# Minibinder mutations against ribonuclease 3

The target was ribonuclease 3 from Gammaproteobacteria, an enzyme that cleaves double-stranded RNA. The site spanned several helices and loops, with both acidic and basic side chains.

Target sequence: MGLSERNLQRSSRDFRELLPESVREGDGVRQALTHRSAGGRNNERLEFLGDAVLGLVIADALYEQLPDAPEGDLTRLRAALVNRESLAALARESGLEGTLNLGQGERKSGGQRRDSILADAVEALIGVTYREAGMQAARDFTLALYAERLGNLPSAESLKDPKTRLQEQLQGRNAELPVYEVLEVVGPDHQRRFTVSVHLPTQGWGQQGEGSSRRRAEQAAAEAALQRLQQQAQEQ

Starting binder, 72 residues in three helices: HELTPEERAAQKDRAADNIMDYVNDNSTDPEYANNGYLRDRLGRRVTDFLHDLSDDDFDEFMDAFYEFIRSQ

Modelled complex:
């Protein structure tokens, strides 16, 4: 029995196999998979419920798995694990994408592939599992979905945005805080490009960054400054 | 010539990103700015709202939004 075969099939487990048998084929699961565009009993209230359950289960798992992590790291990890992008990826990996009940217009628009719709459906499945089979069942279902991700957590530092990392690195050196300035904004209203500078007063230099918003451009400038600081540290 | 339904959906996704970029650029509330979970949930709501609009209502809404931004 080869480990590589088990590893390949680990990513193909269907969500129906993970659901409790008592829940798997019921009207609740049909409701959880029904987008509001289809009319009738849709999944919006189940998603509301499932969001709370998911947050609790993931927070509890992180608390137990990372007993020395500060609260800020736990908060960043939880946010990353439960965000739209992560939930949509879990939906696709567990075979949920082809099972949604969408209204005709939504289906023609490609709604079955939209991250927000897929994410809401995963949360709704958690919600219906909790409602029909209780908290332990909902926890078991959620942890089964997240098994790979909880076994391969990213570093909390890698989840910090570049502006935060730059600020912390400068504070660790007792250096002055970075100063950001918007240099230029160009382009039509719906497709703007910002150019921003960041100046490091103690180091006496700066970097530039570009992006589709002021914040995105500031993050790019901060990333460039971090790379320069790292390069300078390696040369010494 | 005319956008397909999927191209229209992509347009609405990009519009949602533009609205969220404006909100994030202009928010001064530290509880919002430091809350990645809240930003993600708001982004989902904005996306849903735009996709629920008819194409004509979407065009009208986005025209009004960009007019508002220019007036600031």
């Amino acid at each position: 029995m080869g480990l590589s075969e088990r590893n390949l099939q680990r990513s193909s487990r269907d969500f129906r196999e993970l659901l409790p048998e008592s829940v798997r084929e019921g009207d609740g699961v049909r409701q959880a998979l029904t987008h509001r565009s289809a009319g009738g009993r849709n999944n919006e209230r189940l998603e509301f419920l499932g969001d709370a359950v998911l947050g609790l289960v993931i927070a509890d798992a992180l608390y137990e798995q990372l007993p020395d992590a500060p609260e800020g790291d736990l908060t960043r990890l939880r946010a990353a694990l439960v965000n739209r992008e992560s939930l949509a990826a879990l939906a696709r990996e567990s075979g949920l994408e082809g099972t949604l009940n969408l209204g005709q217009g939504e289906r023609k628009s490609g709604g079955q592939r939209r991250d927000s719709i897929l994410a809401d459906a995963v949360e709704a499945l958690i919600g219906v599992t909790y409602r029909e089979a209780g908290m332990q069942a909902a926890r078991d279902f959620t942890l089964a979905l997240y098994a790979e991700r909880l076994g391969n957590l990213p570093s909390a530092e890698s989840l910090k945005d570049p502006k935060t990392r730059l600020q912390e690195q400068l504070q660790g050196r007792n250096a002055e805080l970075p100063v950001y300035e918007v240099l230029e904004v160009v382009g039509p209203d719906h497709q703007r490009r910002f150019t921003v500078s960041v100046h490091l007063p103690t180091q006496g230099w700066g970097q530039q960054g570009e992006g589709s918003s002021r914040r995105r451009a500031e993050q790019a400038a901060a990333e460039a400054a971090l790379q320069r600081l790292q390069q300078q540290a390696q040369e010494q | 010539h005319e956008l397909t339904p999927e191209e229209r959906a992509a347009q609405k996704d990009r519009a949602a990103d533009n609205i969220m970029d404006y909100v994030n650029d202009n928010s001064t509330d530290p509880e919002y700015a430091n809350n990645g979970y809240l930003r993600d949930r708001l982004g989902r709501r904005v996306t849903d709202f735009l996709h629920d609009l008819s194409d004509d209502d979407f065009d009208e809404f986005m025209d009004a939004f960009y007019e508002f931004i220019r007036s600031q």

All structures and binding changes here were computed, and none was measured. Each candidate was compared with the reference, the best design up to that point. Mutations were always in the binder.

## Asp25Tyr and Tyr37Asn

Asp25, in helix 1, hydrogen-bonded to the backbone of target Arg214 and Arg215, while Tyr37, in helix 2, hydrogen-bonded to target Asp51. For this candidate, predicted affinity fell sharply. No reliable pose emerged, so neither mutation could be singled out.

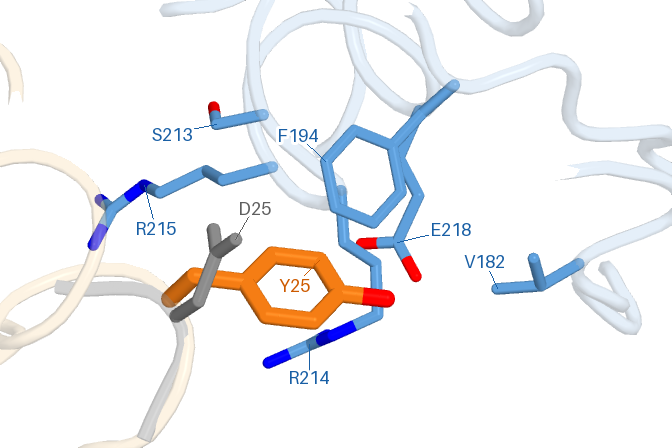
Asp25Tyr overlaid on the reference pose near target Ser213, Arg214 and Arg215, with the old side chain gray, the new one orange and target residues blue. Dashes in these pictures mark polar contacts in a single prediction; the text follows the consensus of the predictions, so the two can differ.

## Arg41Phe

Arg41, in helix 2, formed salt bridges with target Glu47, Asp51 and Glu123. The predicted outcome was a large loss. The candidate could not be placed with confidence, probably because an uncharged ring could not compensate those clustered carboxylates.

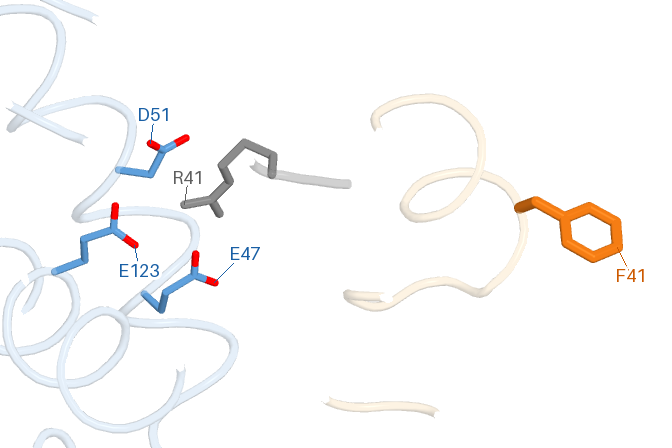
Arg41Phe overlaid on the reference pose beside target Glu47, Asp51 and Glu123.

## Asn24Asp and Ile69Arg

Asn24, in helix 1, grazed target Arg215, and Ile69, in helix 3, had no lasting contact. The model suggested that these mutations would improve binding, and both entered the reference. Arg69 hydrogen-bonded to the backbone of target Asp189 and packed against Arg192 despite their like charges. Asp24 brought negative charge near target Arg214 and Arg215. Either could have helped.

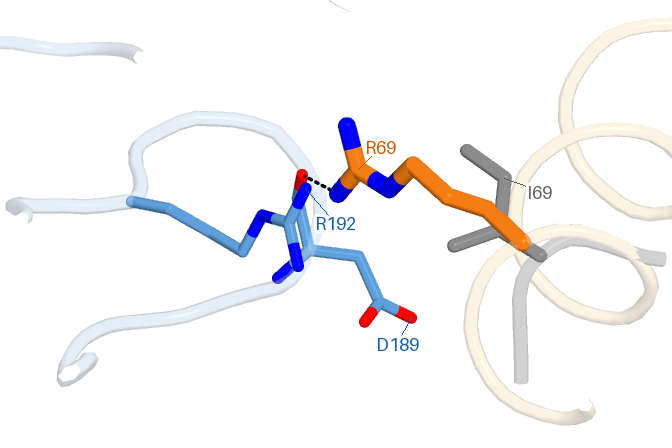
Ile69Arg with target Asp189 and Arg192.

## Pro30Glu

Pro30, early in helix 2, made no steady contact with the target. Predicted affinity rose, and Glu30 was carried forward. It made no steady contact either, but binder Asp29 gained salt bridges to target Lys163 and Arg215, and the backbone of binder Ser27 hydrogen-bonded to Arg215. Removing the proline may have let this stretch settle against the basic patch.

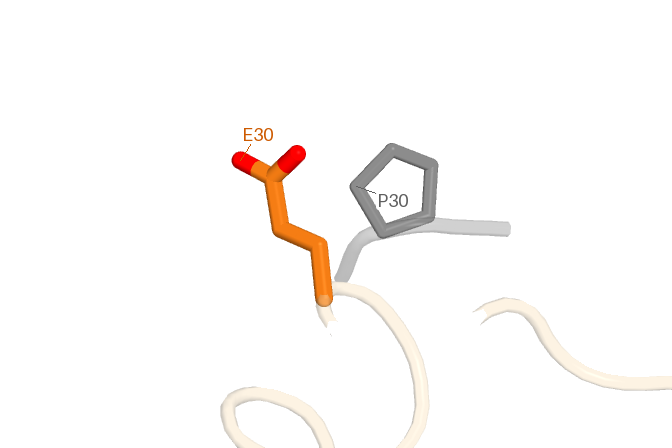
Pro30Glu, with the old binder overlaid on the new pose and no target residue near enough to draw.

## Gly43Pro and Tyr66Phe

Gly43, in helix 2, brushed target Arg84, and Tyr66, in helix 3, packed against target Asp189 and His190. The computed result was a large loss. Phe66 kept that packing, but binder Arg44 lost its hydrogen bond to the backbone of target Val82. A mid-helix proline could have distorted helix 2, although it was not tested alone.

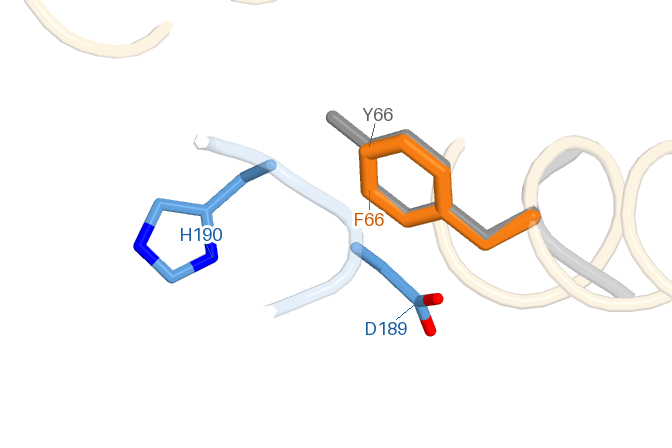
Tyr66Phe with target Asp189 and His190.

## Asp24Pro

In the reference, the backbone of Asp24 hydrogen-bonded to target Arg215. Proline here was predicted to compromise binding severely. That bond disappeared, as did contacts from binder Asn18 to target His190 and from binder Asp21 to target Arg216. Proline probably disturbed helix 1, besides removing a negative charge.

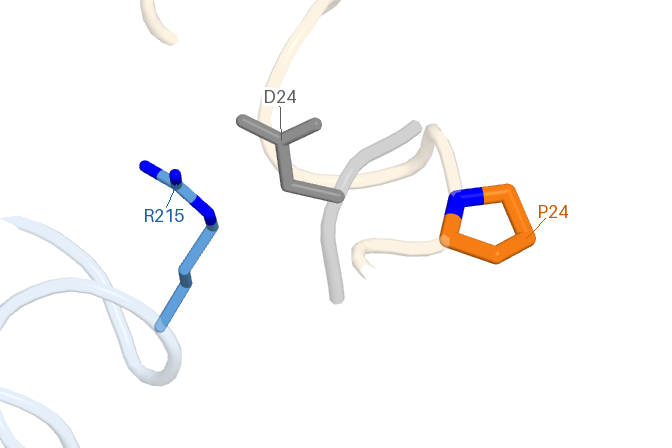
Asp24Pro with target Arg215.

## Arg45Lys

Arg45, in helix 2, formed a salt bridge with target Asp120. Predicted affinity stayed level, and the reference was retained. Lys45 found no steady partner, suggesting that the bridge was dispensable.

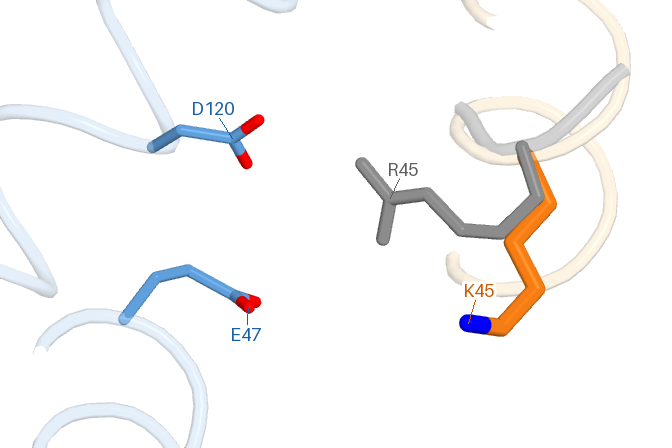
Arg45Lys with target Glu47 and Asp120.

## Asp24Asn and Arg69Ile

These mutations restored the starting residues where Asp24 met target Arg215 and Arg69 met target Asp189 and Arg192. The modelled outcome was a large loss. Asn24 kept the backbone hydrogen bond, but Ile69 lost contact, and binder Asp29 lost its salt bridges. Glu30 alone was apparently insufficient, though the roles of Asp24 and Arg69 remained unseparated.

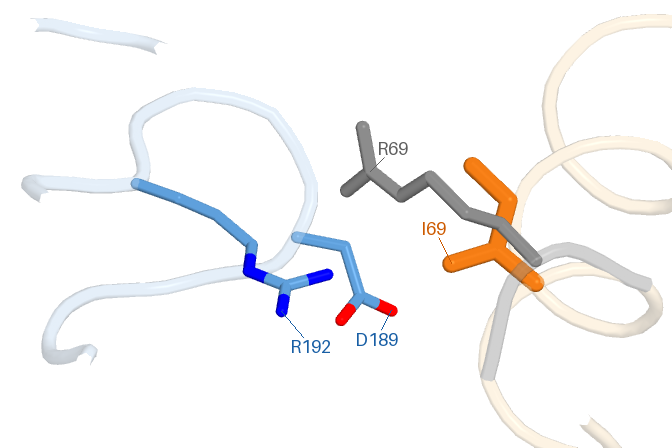
Arg69Ile with target Asp189 and Arg192.

## Asp21Ser

Asp21, in helix 1, packed against target Ser213 and formed a salt bridge with Arg216. Serine was expected to leave binding essentially untouched, so the reference stood. Ser21 only skimmed those residues, but binder Asp17 picked up a bridge to Arg216, perhaps compensating.

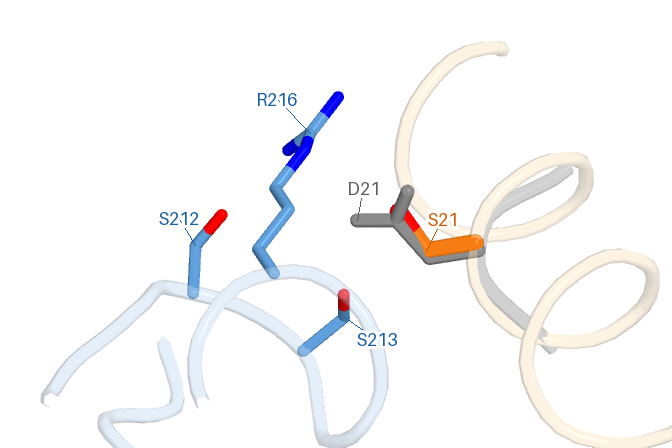
Asp21Ser with target Ser212, Ser213 and Arg216.

## Ala33Gly and Arg41Lys

In helix 2, Ala33 lightly touched target Arg76, Asp161 and Thr164, while Arg41 engaged the acidic cluster. Predicted affinity dropped steeply. Lys41 kept the salt bridges, but Gly33 lost contact, and binder Ser27 and Asp29 let go of target Arg215. Glycine may have loosened the start of the helix.

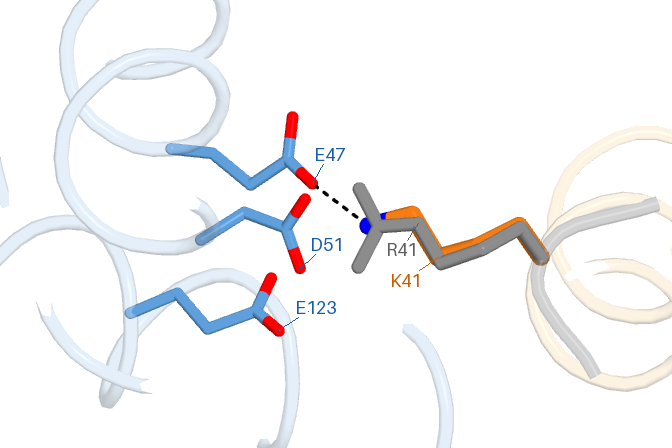
Arg41Lys with target Glu47, Asp51 and Glu123.

## Arg44Met

Arg44, in helix 2, bonded to the backbone of target Val82, packed against Arg84, and bridged to Asp120 and Glu123. The prediction was a wash, and the mutation was not kept. Met44 retained only the packing, so a long side chain may have mattered more here than charge.

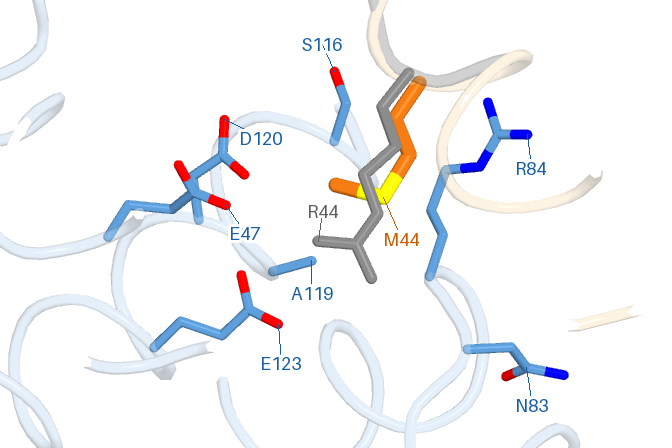
Arg44Met with target Arg84, Asp120 and Glu123.

## Arg41Lys and Tyr66Phe

Arg41 paired with the target's acidic cluster, and Tyr66 lay against target Asp189 and His190. Together, these mutations were predicted to leave binding about the same, and the reference stayed. Lys41 preserved the salt bridges and Phe66 the packing. Their tolerance here pointed toward Gly43Pro and Ala33Gly as the likelier causes of the earlier losses.

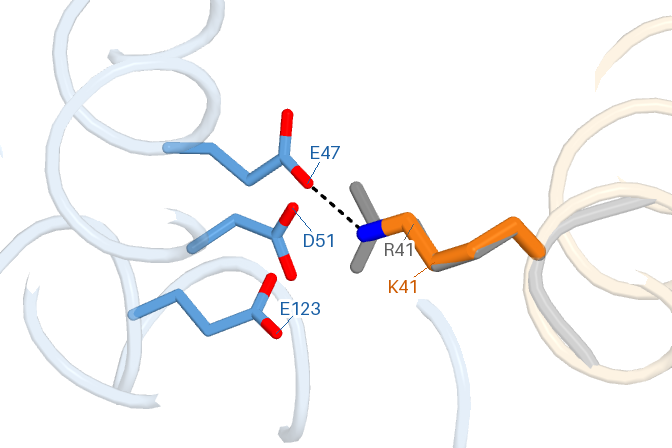
Arg41Lys with target Glu47, Asp51 and Glu123.

## Ser27Asn and Tyr66His

Ser27, in the loop before helix 2, made a backbone hydrogen bond to target Arg215, and Tyr66 packed against target Asp189 and His190. Computed affinity fell markedly. His66 still packed, whereas Asn27 lost the bond and binder Asp29 lost its salt bridges. A shifted loop was a plausible cause, but the histidine could not be excluded.

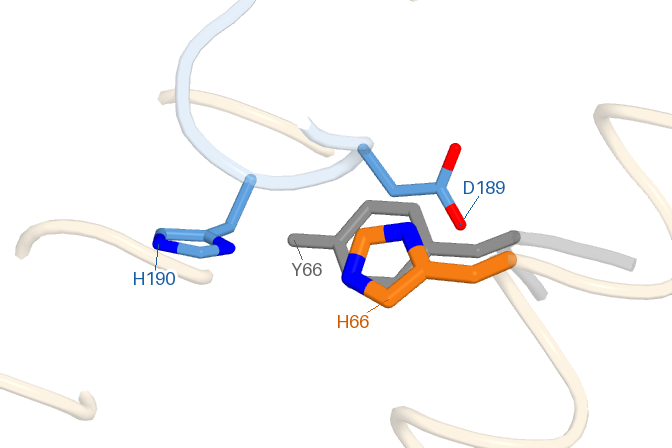
Tyr66His with target Asp189 and His190.

## Arg70Ala

Arg70, in helix 3, formed a salt bridge with target Asp189. The predicted outcome was neutral, leaving the reference in place. Ala70 made no lasting contact, so this bridge near the binder's end probably contributed little.

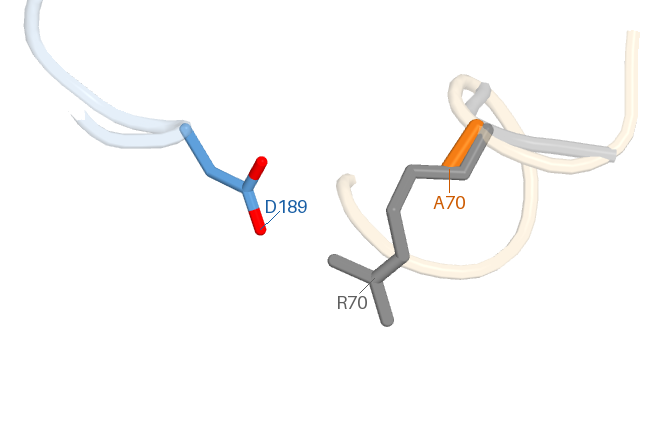
Arg70Ala with target Asp189.

## Pro5Lys

Pro5, early in helix 1, packed against target Lys108. Lysine was not expected to alter binding appreciably and was not adopted. Lys5 packed against the same residue, suggesting a contact with little preference for side-chain type.

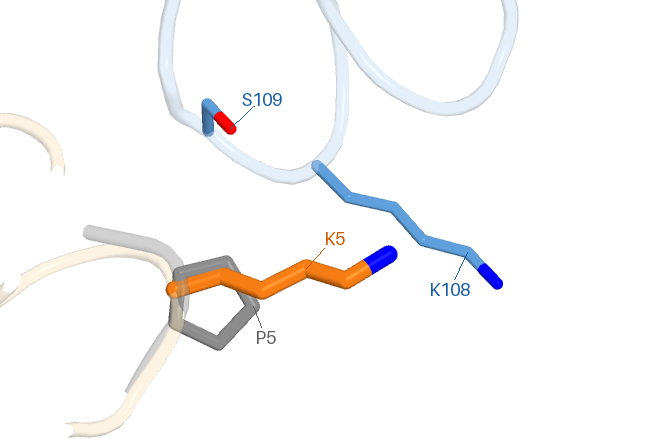
Pro5Lys with target Lys108 and Ser109.

## Tyr37Met

Tyr37 hydrogen-bonded to target Asp51 and packed against Val82. Predicted affinity held steady, and the reference was unchanged. Met37 packed against target Arg78 and Ala79 instead, while binder Arg41 lost its bridges to Glu47 and Glu123. The new packing may have offset those losses.

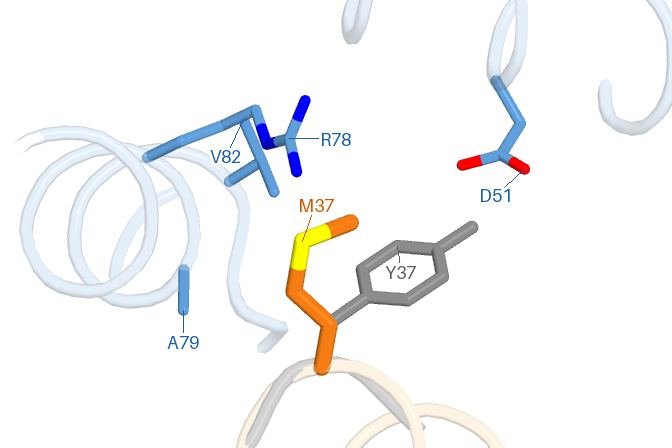
Tyr37Met with target Asp51, Arg78, Ala79 and Val82.

## Asp21Glu and Tyr32Pro

Asp21 bridged to target Arg216, and Tyr32, in helix 2, packed against target Asp161 and Arg215. The computed outcome was a heavy loss. Glu21 kept the bridge and added a hydrogen bond to target Ser212. Pro32 lost the packing, and binder Ser27 and Asp29 released Arg215, making proline the likelier cause, though it was not isolated.

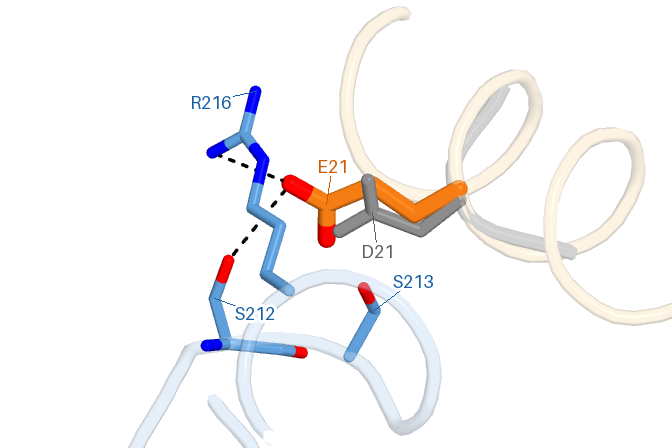
Asp21Glu with target Ser212, Ser213 and Arg216.

## The best design

The final reference carried Asn24Asp, Pro30Glu and Ile69Arg. It was predicted to bind far better than the starting design, with a confidently modelled interface.

Final sequence: HELTPEERAAQKDRAADNIMDYVDDNSTDEEYANNGYLRDRLGRRVTDFLHDLSDDDFDEFMDAFYEFRRSQ

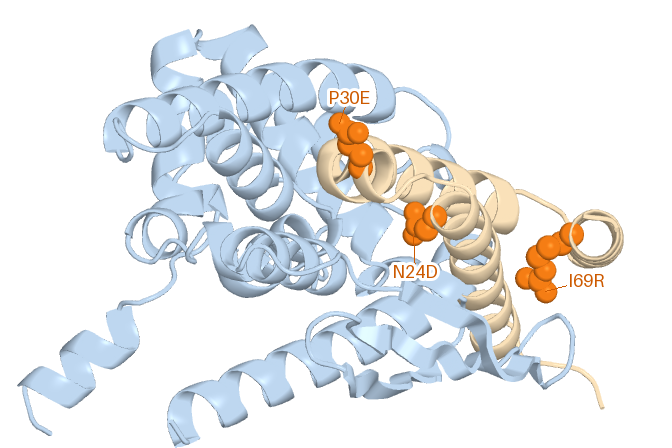
The final complex, with the target pale blue, the binder pale orange and the side chains changed from the start as orange spheres.

## What the target favored

The predictions favored a positive charge at binder position 41, facing target Glu47, Asp51 and Glu123. Arginine or lysine served, while phenylalanine was strongly disfavored.

They also favored an acidic binder stretch, with Asp24, Asp25, Asp29 and Glu30, beside target Lys163, Arg214 and Arg215. Glu30 appeared to act indirectly, and Asp24 was favored as a pair with Arg69, which reached the target's Asp189 loop. Several large predicted losses coincided with broken Asp29 salt bridges, which argued for preserving nearby Ser27, Tyr32 and Ala33.

Binder position 66 accepted tyrosine or phenylalanine, positions 37 and 44 accepted methionine, and positions 5, 21, 45 and 70 each tolerated a substitution. Binder Asp40, Thr47, Asp48, His51 and Asp52 contacted target Arg36, Arg84 or Arg114 but went untested. The predictions advised against proline at position 24 and, less certainly because of accompanying mutations, against proline at 32 or 43, glycine at 33, and combining Asp25Tyr with Tyr37Asn or Ser27Asn with Tyr66His.